# Antibody contacts with an intradiol ring-cleavage dioxygenase domain-containing protein

The target is an intradiol ring-cleavage dioxygenase domain-containing protein from Pseudomonadota, or possibly one domain of it.

Target sequence: MLSRRTLLAGAGLGLVSPLPVFAAGLVATPEQTEGPFYPAGFPADIDNDLVRVSGQAAQAMGQVLHLQGRVIDLSGGARGGAMIEIWQCDAQGIYDHPRQPGRDRRDEAFQGYGRMLVDAEGRYSFRTLKPVAYPGRTPHIHLKVATGDGRMLTSQFYVAGDPQNERDGVFRRAARSPGQRERVEMKLEPASGLEPGAVATTMDIVIA

Starting Fv, with heavy (HC) and light (LC) chains each numbered sequentially: VH: EVQLQESGTELVKPGASVKISCKASGYTSTDYYMHWVKQRPEQGLEWIGYIFPVNGETKYNEKFKVKATLTADQSSSTAYMQLNSLTSEDSAVYFCKRLDLLPNMMDYWGQGTTLTVSS VL: DIELTQSPSSLSASLGGKVTITCKASQDVHRYLGWYQHKPGKGPRLLIHYTSTLAPGIPSRFRGSGSGRDYSFSISNLEGGDIATYYCLQSFGPQTFGGGTKLEIK

The two are predicted to dock like this:
Amino acid sequence: MLSRRTLLAGAGLGLVSPLPVFAAGLVATPEQTEGPFYPAGFPADIDNDLVRVSGQAAQAMGQVLHLQGRVIDLSGGARGGAMIEIWQCDAQGIYDHPRQPGRDRRDEAFQGYGRMLVDAEGRYSFRTLKPVAYPGRTPHIHLKVATGDGRMLTSQFYVAGDPQNERDGVFRRAARSPGQRERVEMKLEPASGLEPGAVATTMDIVIA
Amino acid sequence: EVQLQESGTELVKPGASVKISCKASGYTSTDYYMHWVKQRPEQGLEWIGYIFPVNGETKYNEKFKVKATLTADQSSSTAYMQLNSLTSEDSAVYFCKRLDLLPNMMDYWGQGTTLTVSS
Amino acid sequence: DIELTQSPSSLSASLGGKVTITCKASQDVHRYLGWYQHKPGKGPRLLIHYTSTLAPGIPSRFRGSGSGRDYSFSISNLEGGDIATYYCLQSFGPQTFGGGTKLEIK
Repeated sequence: MLSRRTLLAGAGLGLVSPLPVFAAGLVATPEQTEGPFYPAGFPADIDNDLVRVSGQAAQAMGQVLHLQGRVIDLSGGARGGAMIEIWQCDAQGIYDHPRQPGRDRRDEAFQGYGRMLVDAEGRYSFRTLKPVAYPGRTPHIHLKVATGDGRMLTSQFYVAGDPQNERDGVFRRAARSPGQRERVEMKLEPASGLEPGAVATTMDIVIA
Repeated sequence: EVQLQESGTELVKPGASVKISCKASGYTSTDYYMHWVKQRPEQGLEWIGYIFPVNGETKYNEKFKVKATLTADQSSSTAYMQLNSLTSEDSAVYFCKRLDLLPNMMDYWGQGTTLTVSS
Repeated sequence: DIELTQSPSSLSASLGGKVTITCKASQDVHRYLGWYQHKPGKGPRLLIHYTSTLAPGIPSRFRGSGSGRDYSFSISNLEGGDIATYYCLQSFGPQTFGGGTKLEIK
């Protein structure tokens, strides 16, 4: 197996070493709590577009986020045919869940949950919202991935650079190393070419 | 409710091949994995492999890699397992098992196909 | 292949009692371990997946726990309908089953 490492320059000269010297394998996406709001029921029209609900004229309130990436194993091999779910609160911090306080005020144009099969190359994509904070939690998106050979991951993605991340106990338990931070922090880039005011991110999911 | 109906009991001679079918009903999605499991009295259960009908992807237990070939026909919601070069060691009950992944990981099993290999 | 050593191979217990079955893997299976119930004339039934998560419709008197290589499964308040053979299954590598535990109730 060829190691995946990037060597950095030595003393004062622009030395660049081949990647293979440092690679020992990928850092797995950390397991994280499901939390209390995993959906209790599933509408028949669930898809990967969370900002549009059948029967609602308006798009969901908030800033659109295009979230994509690949589901891969520790060696970087694609996990085609995996099923991925995400769930998150609406732009007001309200989940679509029976136990959510104030559920009657949620944005009915926000699907709150999305699901899709990844393709043969392990690719997934969701159209959702940039997550917002609610009391006790930094902005985050919940995810689950299940593979046909019975592996499962429950985790969460966070907005990179959000100052609340360092005060969120769930984030701190999951992101103890730089490698783990990289697996869970979404670096958001402008994506106005896709939609006015949207952001996008690429987040690979590494299943141990 | 998902139901899996396997082909009936098979009596075959050594050296022959057999193709066992597993037809799914009560659910029209192709977003599932079909697994196959061998059961012999006193030896318990052995996993043979799976097929993902959406793209034809297969994975096999190394013990069965030469013995078994898994295929599927999405239009008929039917998965197949072909067993080659049959010997008495292949006499067993063979189950198909459908694994639905999310939102709730569930499996559903067929009734079993009894294969008897005798001269 | 990852071997699962399941103990005991058979059990006898009384109605209303409790039993515990163990499953030891030859290597760390990262909690990708499930438990099945198998009765003669029926297909196996998933009870527990990912170490401790109950399958839909399975009562909470069935429990699973463990990590690494060491896993356990228990049934409390035993009922006559619990007479069966129970298997562990790992899905971290190519799937393998434990040797099974035959449960009888007096």

All structures and binding effects here are computational predictions, with no experimental measurement behind them.

## CDR-L1 and the heavy-chain loops

LC Y32N yields a far better predicted binder than the starting design. In CDR-L1, the tyrosine lies against target R151 and M152, whereas the asparagine packs only against R151. Since the improvement comes with less packing, a compact polar side chain may fit this spot more comfortably than a ring. This variant becomes the parent, the design on which further edits are made.

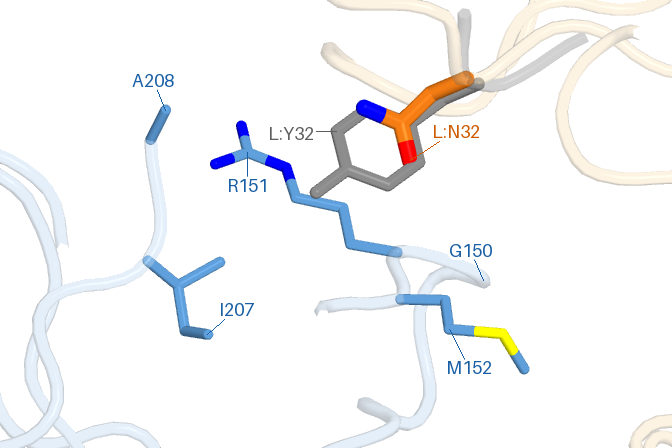
LC Y32N near target G150, R151 and M152, with the old side chain in gray, the new one in orange and target residues in blue. Here and below, any dashes link polar atoms that lie close in one sampled model; only those that persist from model to model count as bonds in the text.

Combining HC H35M with HC L102W gives a far poorer predicted binder. In the parent, HC H35 of CDR-H1 hydrogen-bonds to the backbone of target G148, and HC L102 of CDR-H3 rests on target M83–E85 and K144–A146. The variant cannot be placed reliably, so its contacts are unknown. Methionine cannot reproduce the histidine's bond and tryptophan may be too bulky, but either could be responsible. Neither edit is kept.

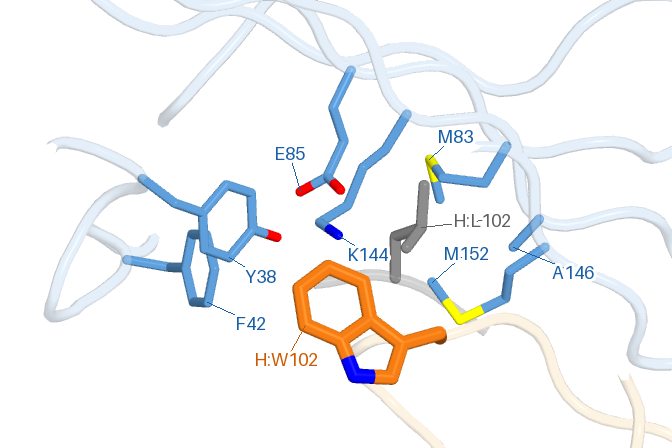
HC L102W with target M83, E85, K144 and A146.

With HC L101F and HC L102K together, the design is a better predicted binder. At CDR-H3 position 101, leucine touches target M83, A146 and T147; phenylalanine extends this footprint to A82, L117 and G148. The neighbouring lysine gives up most of its predecessor's contacts and lies on target M83 and L117. A broad ring plausibly suits this largely nonpolar patch, with the lysine's aliphatic stem alongside it.

The surroundings also adjust. HC Y33 moves its hydrogen bond from the backbone of target G81 to that of G80, the HC P103 backbone bonds to target R115, and LC H30 bonds to target E31. HC P103 leaves target F42, and HC M105 leaves target G150. The credit belongs to the pair of edits, and both enter the parent.

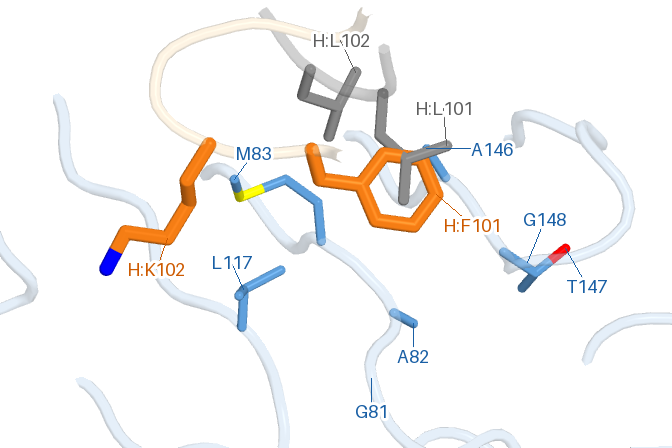
HC L101F and HC L102K with target A82, M83, L117 and A146–G148.

## Around target G80, G81 and G148

The variant carrying HC F52Y and LC Q95E is about as good a predicted binder as the parent. In CDR-H2, phenylalanine covers target G80 and G81; tyrosine stays on G80 and hydrogen-bonds to the G81 backbone. In CDR-L3, glutamine bonds to the backbone of target D149, but glutamate, lacking the amide donor, only grazes that residue. HC L99 also loses its packing on target G148, as does LC N32 on target R151. Gains and losses may cancel, and the parent is retained.

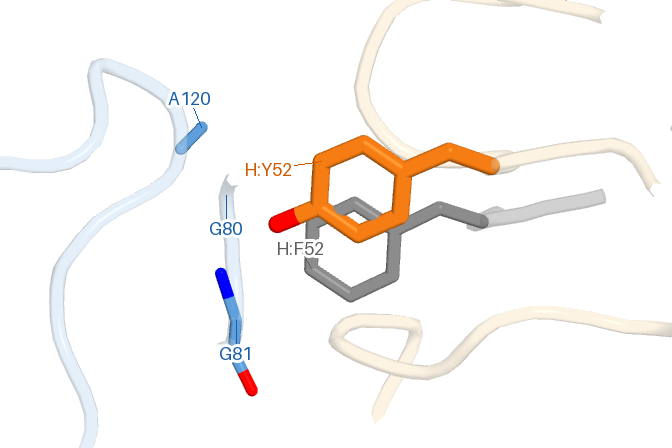
HC F52Y beside target G80 and G81.

A far poorer predicted binder results from HC H35S with HC F52S. Serine 35 scarcely reaches target G148, losing the histidine's bond there and its packing on target D149, while serine 52 has no stable contact. The antibody shifts: HC Y33 engages target A82 and HC W47 meets target D149, but HC F101 slips off target T147 and G148, and HC K102 off target L117. Glycines offer no side chain to meet the binder, so the serines are probably too short to span the gap. Both are discarded.

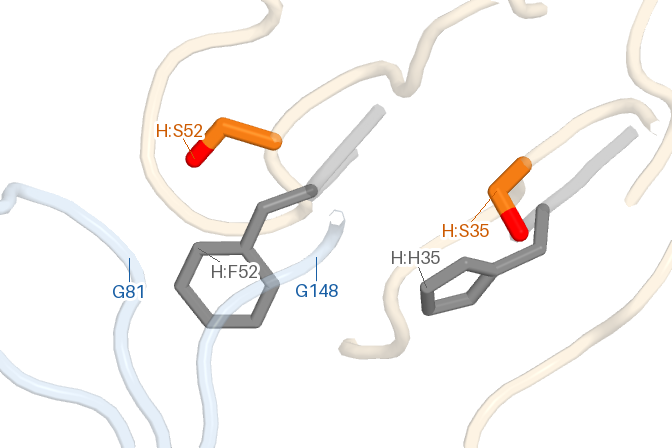
HC H35S and HC F52S near target G81 and G148, with the old binder laid onto the new pose.

HC Y33H plus HC N104Q makes a better predicted binder. The smaller CDR-H1 ring remains on target G148 but loses the bond to the G80 backbone. In CDR-H3, asparagine barely reaches target R115, and glutamine has no persistent contact. HC Y32 now packs on target L117, and HC L99 leaves target G148. The new L117 contact may help, though these changes do not clearly explain the gain. Both edits are carried forward.

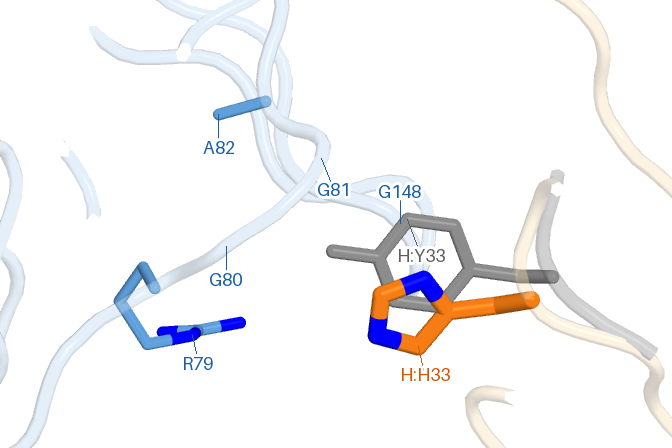
HC Y33H near target G80, G81 and G148.

## CDR-H3 and its light-chain neighbours

Pairing HC F101K with LC F92R produces a far poorer predicted binder. No dependable complex emerges, so only the parent's contacts can inform the result. There, HC F101 covers the nonpolar patch, while LC F92 of CDR-L3 packs against target R151 and bonds to it through its own backbone. The edits would put one positive charge on a nonpolar surface and another beside an arginine, both plausibly unfavorable. The parent stands.

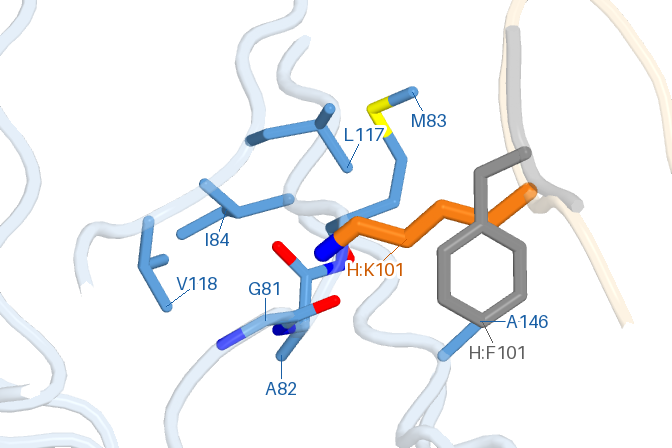
HC F101K near target A82, M83, L117 and A146, with the variant laid onto the parent's pose.

HC M105F leaves the design neither a clearly better nor a clearly poorer predicted binder. This CDR-H3 methionine packs on target M152, which phenylalanine only brushes. That contact may contribute little, and the edit is not adopted.

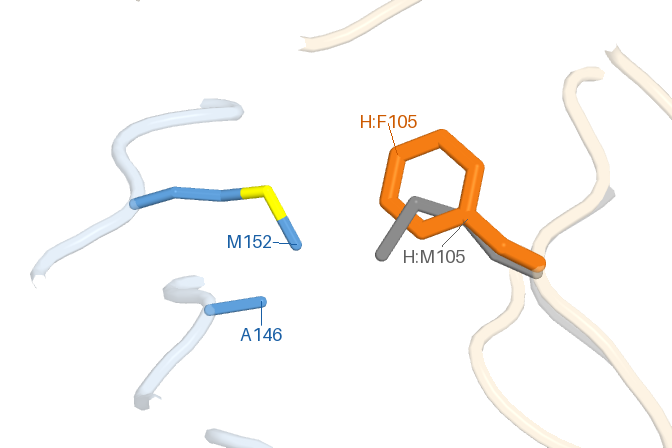
HC M105F beside target A146 and M152.

When HC L99H accompanies LC Y50L, the variant is a far poorer predicted binder. Position 99 of CDR-H3 stays marginal, grazing target G150 as leucine and G148 as histidine. In CDR-L2, leucine preserves the tyrosine's packing on target M152 but cannot make its hydrogen bond to T154. HC K102 also leaves target L117, and HC P103 loses its bond to target R115. The missing hydroxyl is a plausible cause, although histidine may disturb CDR-H3. Neither edit is retained.

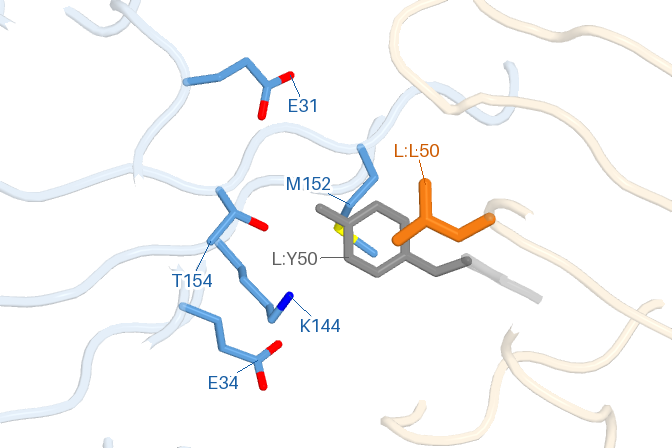
LC Y50L with target E31, M152 and T154.

On its own, HC F101K is a poorer predicted binder than the parent. Lysine keeps most of the ring's contacts and bonds to the target G81 backbone, but loses G148. HC D31 replaces HC Y32 against target L117, while HC H33 and HC N55 reach target G81 and A120, respectively. These additions apparently cannot compensate for replacing a flat hydrophobic face with a charged chain, so phenylalanine stays. The larger decline of the earlier double variant suggests that LC F92R adds a penalty there.

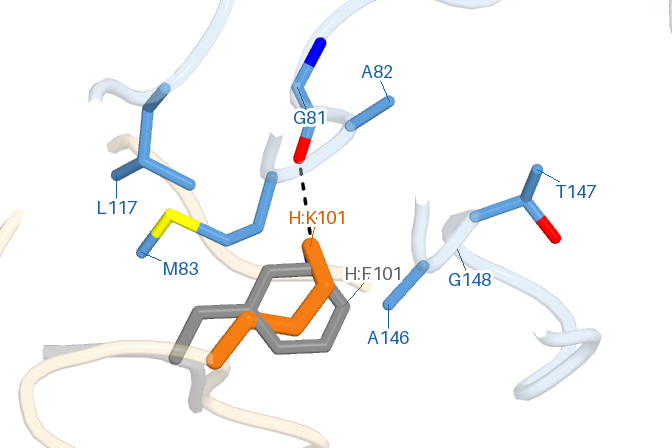
HC F101K with target G81–M83, L117 and A146–G148.

## The target G150–T154 segment and the M83 patch

LC Y50S with LC S91M is a far poorer predicted binder. In the parent, LC Y50 engages target M152 and T154, and LC S91 of CDR-L3 sits against target G150, bonding to its backbone. The variant has no trustworthy placement. Serine may be too short to replace tyrosine, and methionine lacks a hydroxyl and may crowd the glycine. The effects cannot be separated, and both edits are dropped.

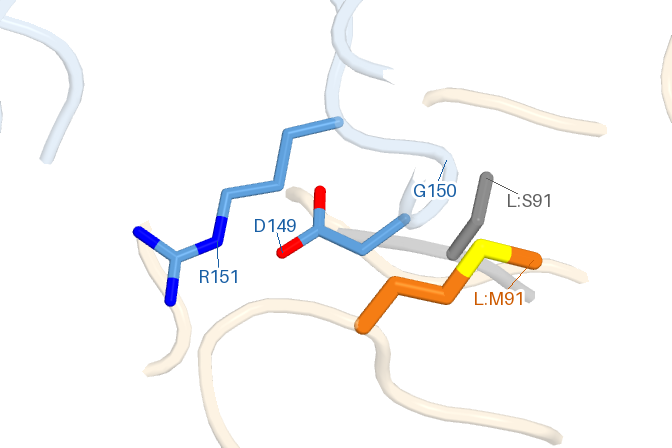
LC S91M beside target D149, G150 and R151.

The combination of HC F101N and HC P103Y gives a far poorer predicted binder. Asparagine bonds to the backbones of target G81 and A146 but abandons A82, M83 and L117. Tyrosine packs on target R115, without the proline's backbone bond to it or its contact with target A44. HC Y32 also leaves target L117. As with lysine at HC 101, polar bonds seem an inadequate substitute for the ring, though removing proline may also loosen the loop. The parent is unchanged.

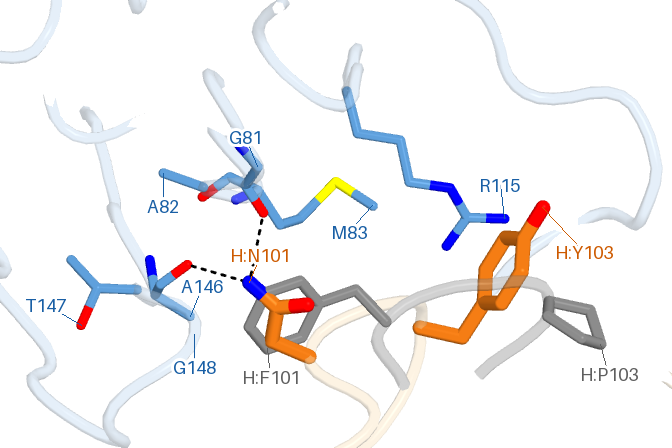
HC F101N and HC P103Y with target G81, M83, R115 and A146.

HC L99Y and LC F92Y together make a poorer predicted binder. The HC tyrosine packs on target G150, which leucine barely reaches, and the LC tyrosine preserves the packing and backbone bond with target R151. However, HC F101 loses target A82 and L117, and HC K102 loses target M83. A ring at HC 99 may displace CDR-H3, although neither edit is isolated. The pair is set aside.

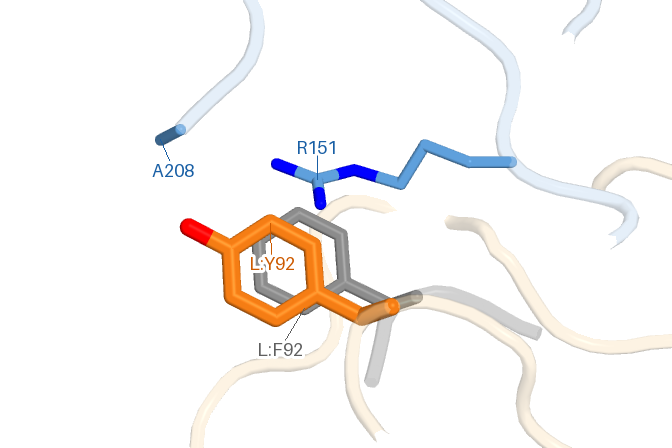
LC F92Y near target R151 and A208.

Introducing HC K102Q alongside LC N32L results in a far poorer predicted binder. In the parent, the lysine lies on target M83 and L117, and the asparagine by now hydrogen-bonds to the target M152 backbone. Leucine cannot make that side-chain bond, and glutamine is shorter than lysine and uncharged. With the variant's position uncertain, the cause remains unresolved, and neither edit is kept.

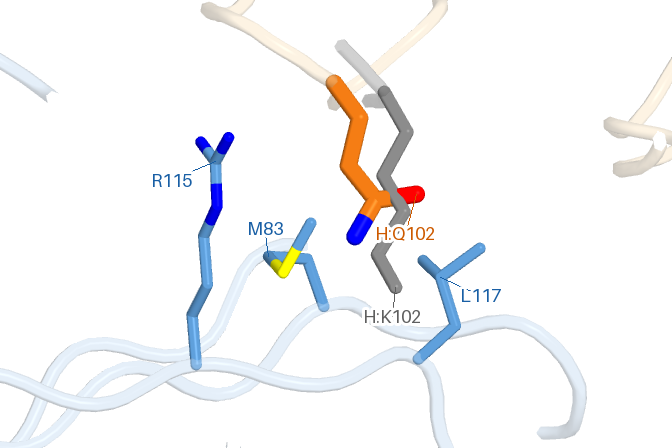
HC K102Q with target M83, R115 and L117.

## The interface as a whole

The best design carries LC Y32N and HC Y33H, L101F, L102K and N104Q. It is a far better predicted binder than the starting Fv, with a confidently modelled interface.

Final sequence: VH: EVQLQESGTELVKPGASVKISCKASGYTSTDYHMHWVKQRPEQGLEWIGYIFPVNGETKYNEKFKVKATLTADQSSSTAYMQLNSLTSEDSAVYFCKRLDFKPQMMDYWGQGTTLTVSS VL: DIELTQSPSSLSASLGGKVTITCKASQDVHRNLGWYQHKPGKGPRLLIHYTSTLAPGIPSRFRGSGSGRDYSFSISNLEGGDIATYYCLQSFGPQTFGGGTKLEIK

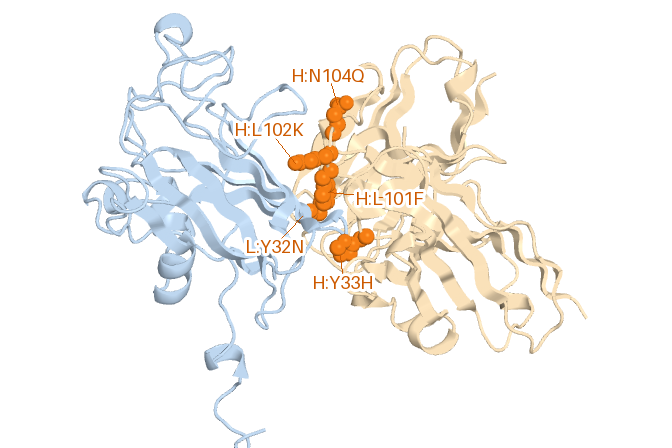
The final complex, with the target in pale blue, the binder in pale orange and side chains that differ from the start as orange spheres.

The predictions favor a hydrophobic ring at HC 101, covering target A82, M83, L117 and A146–G148, flanked by HC Y32, the long stem of HC K102 and HC P103 at target R115. Along the target G148–T154 stretch, they favor well-placed hydrogen-bonding side chains: HC H35 at G148, a small LC S91 at G150, a compact LC N32 at M152 and LC Y50 reaching T154. Rings at HC 33, HC 52 and LC 92 cover target G148, G80–G81 and R151, respectively. Support is most direct for LC N32 and HC F101, since the other preferences rest on paired edits. HC 105 accepts either methionine or phenylalanine.

The predictions argue against lysine at HC 101 and, less directly, against asparagine there, positive charge beside target R151, rings at HC 99 and short side chains at HC 35 and 52. An added hydrogen bond or contact appears to be a poor trade when it costs packing on the nonpolar patch around target M83 and L117.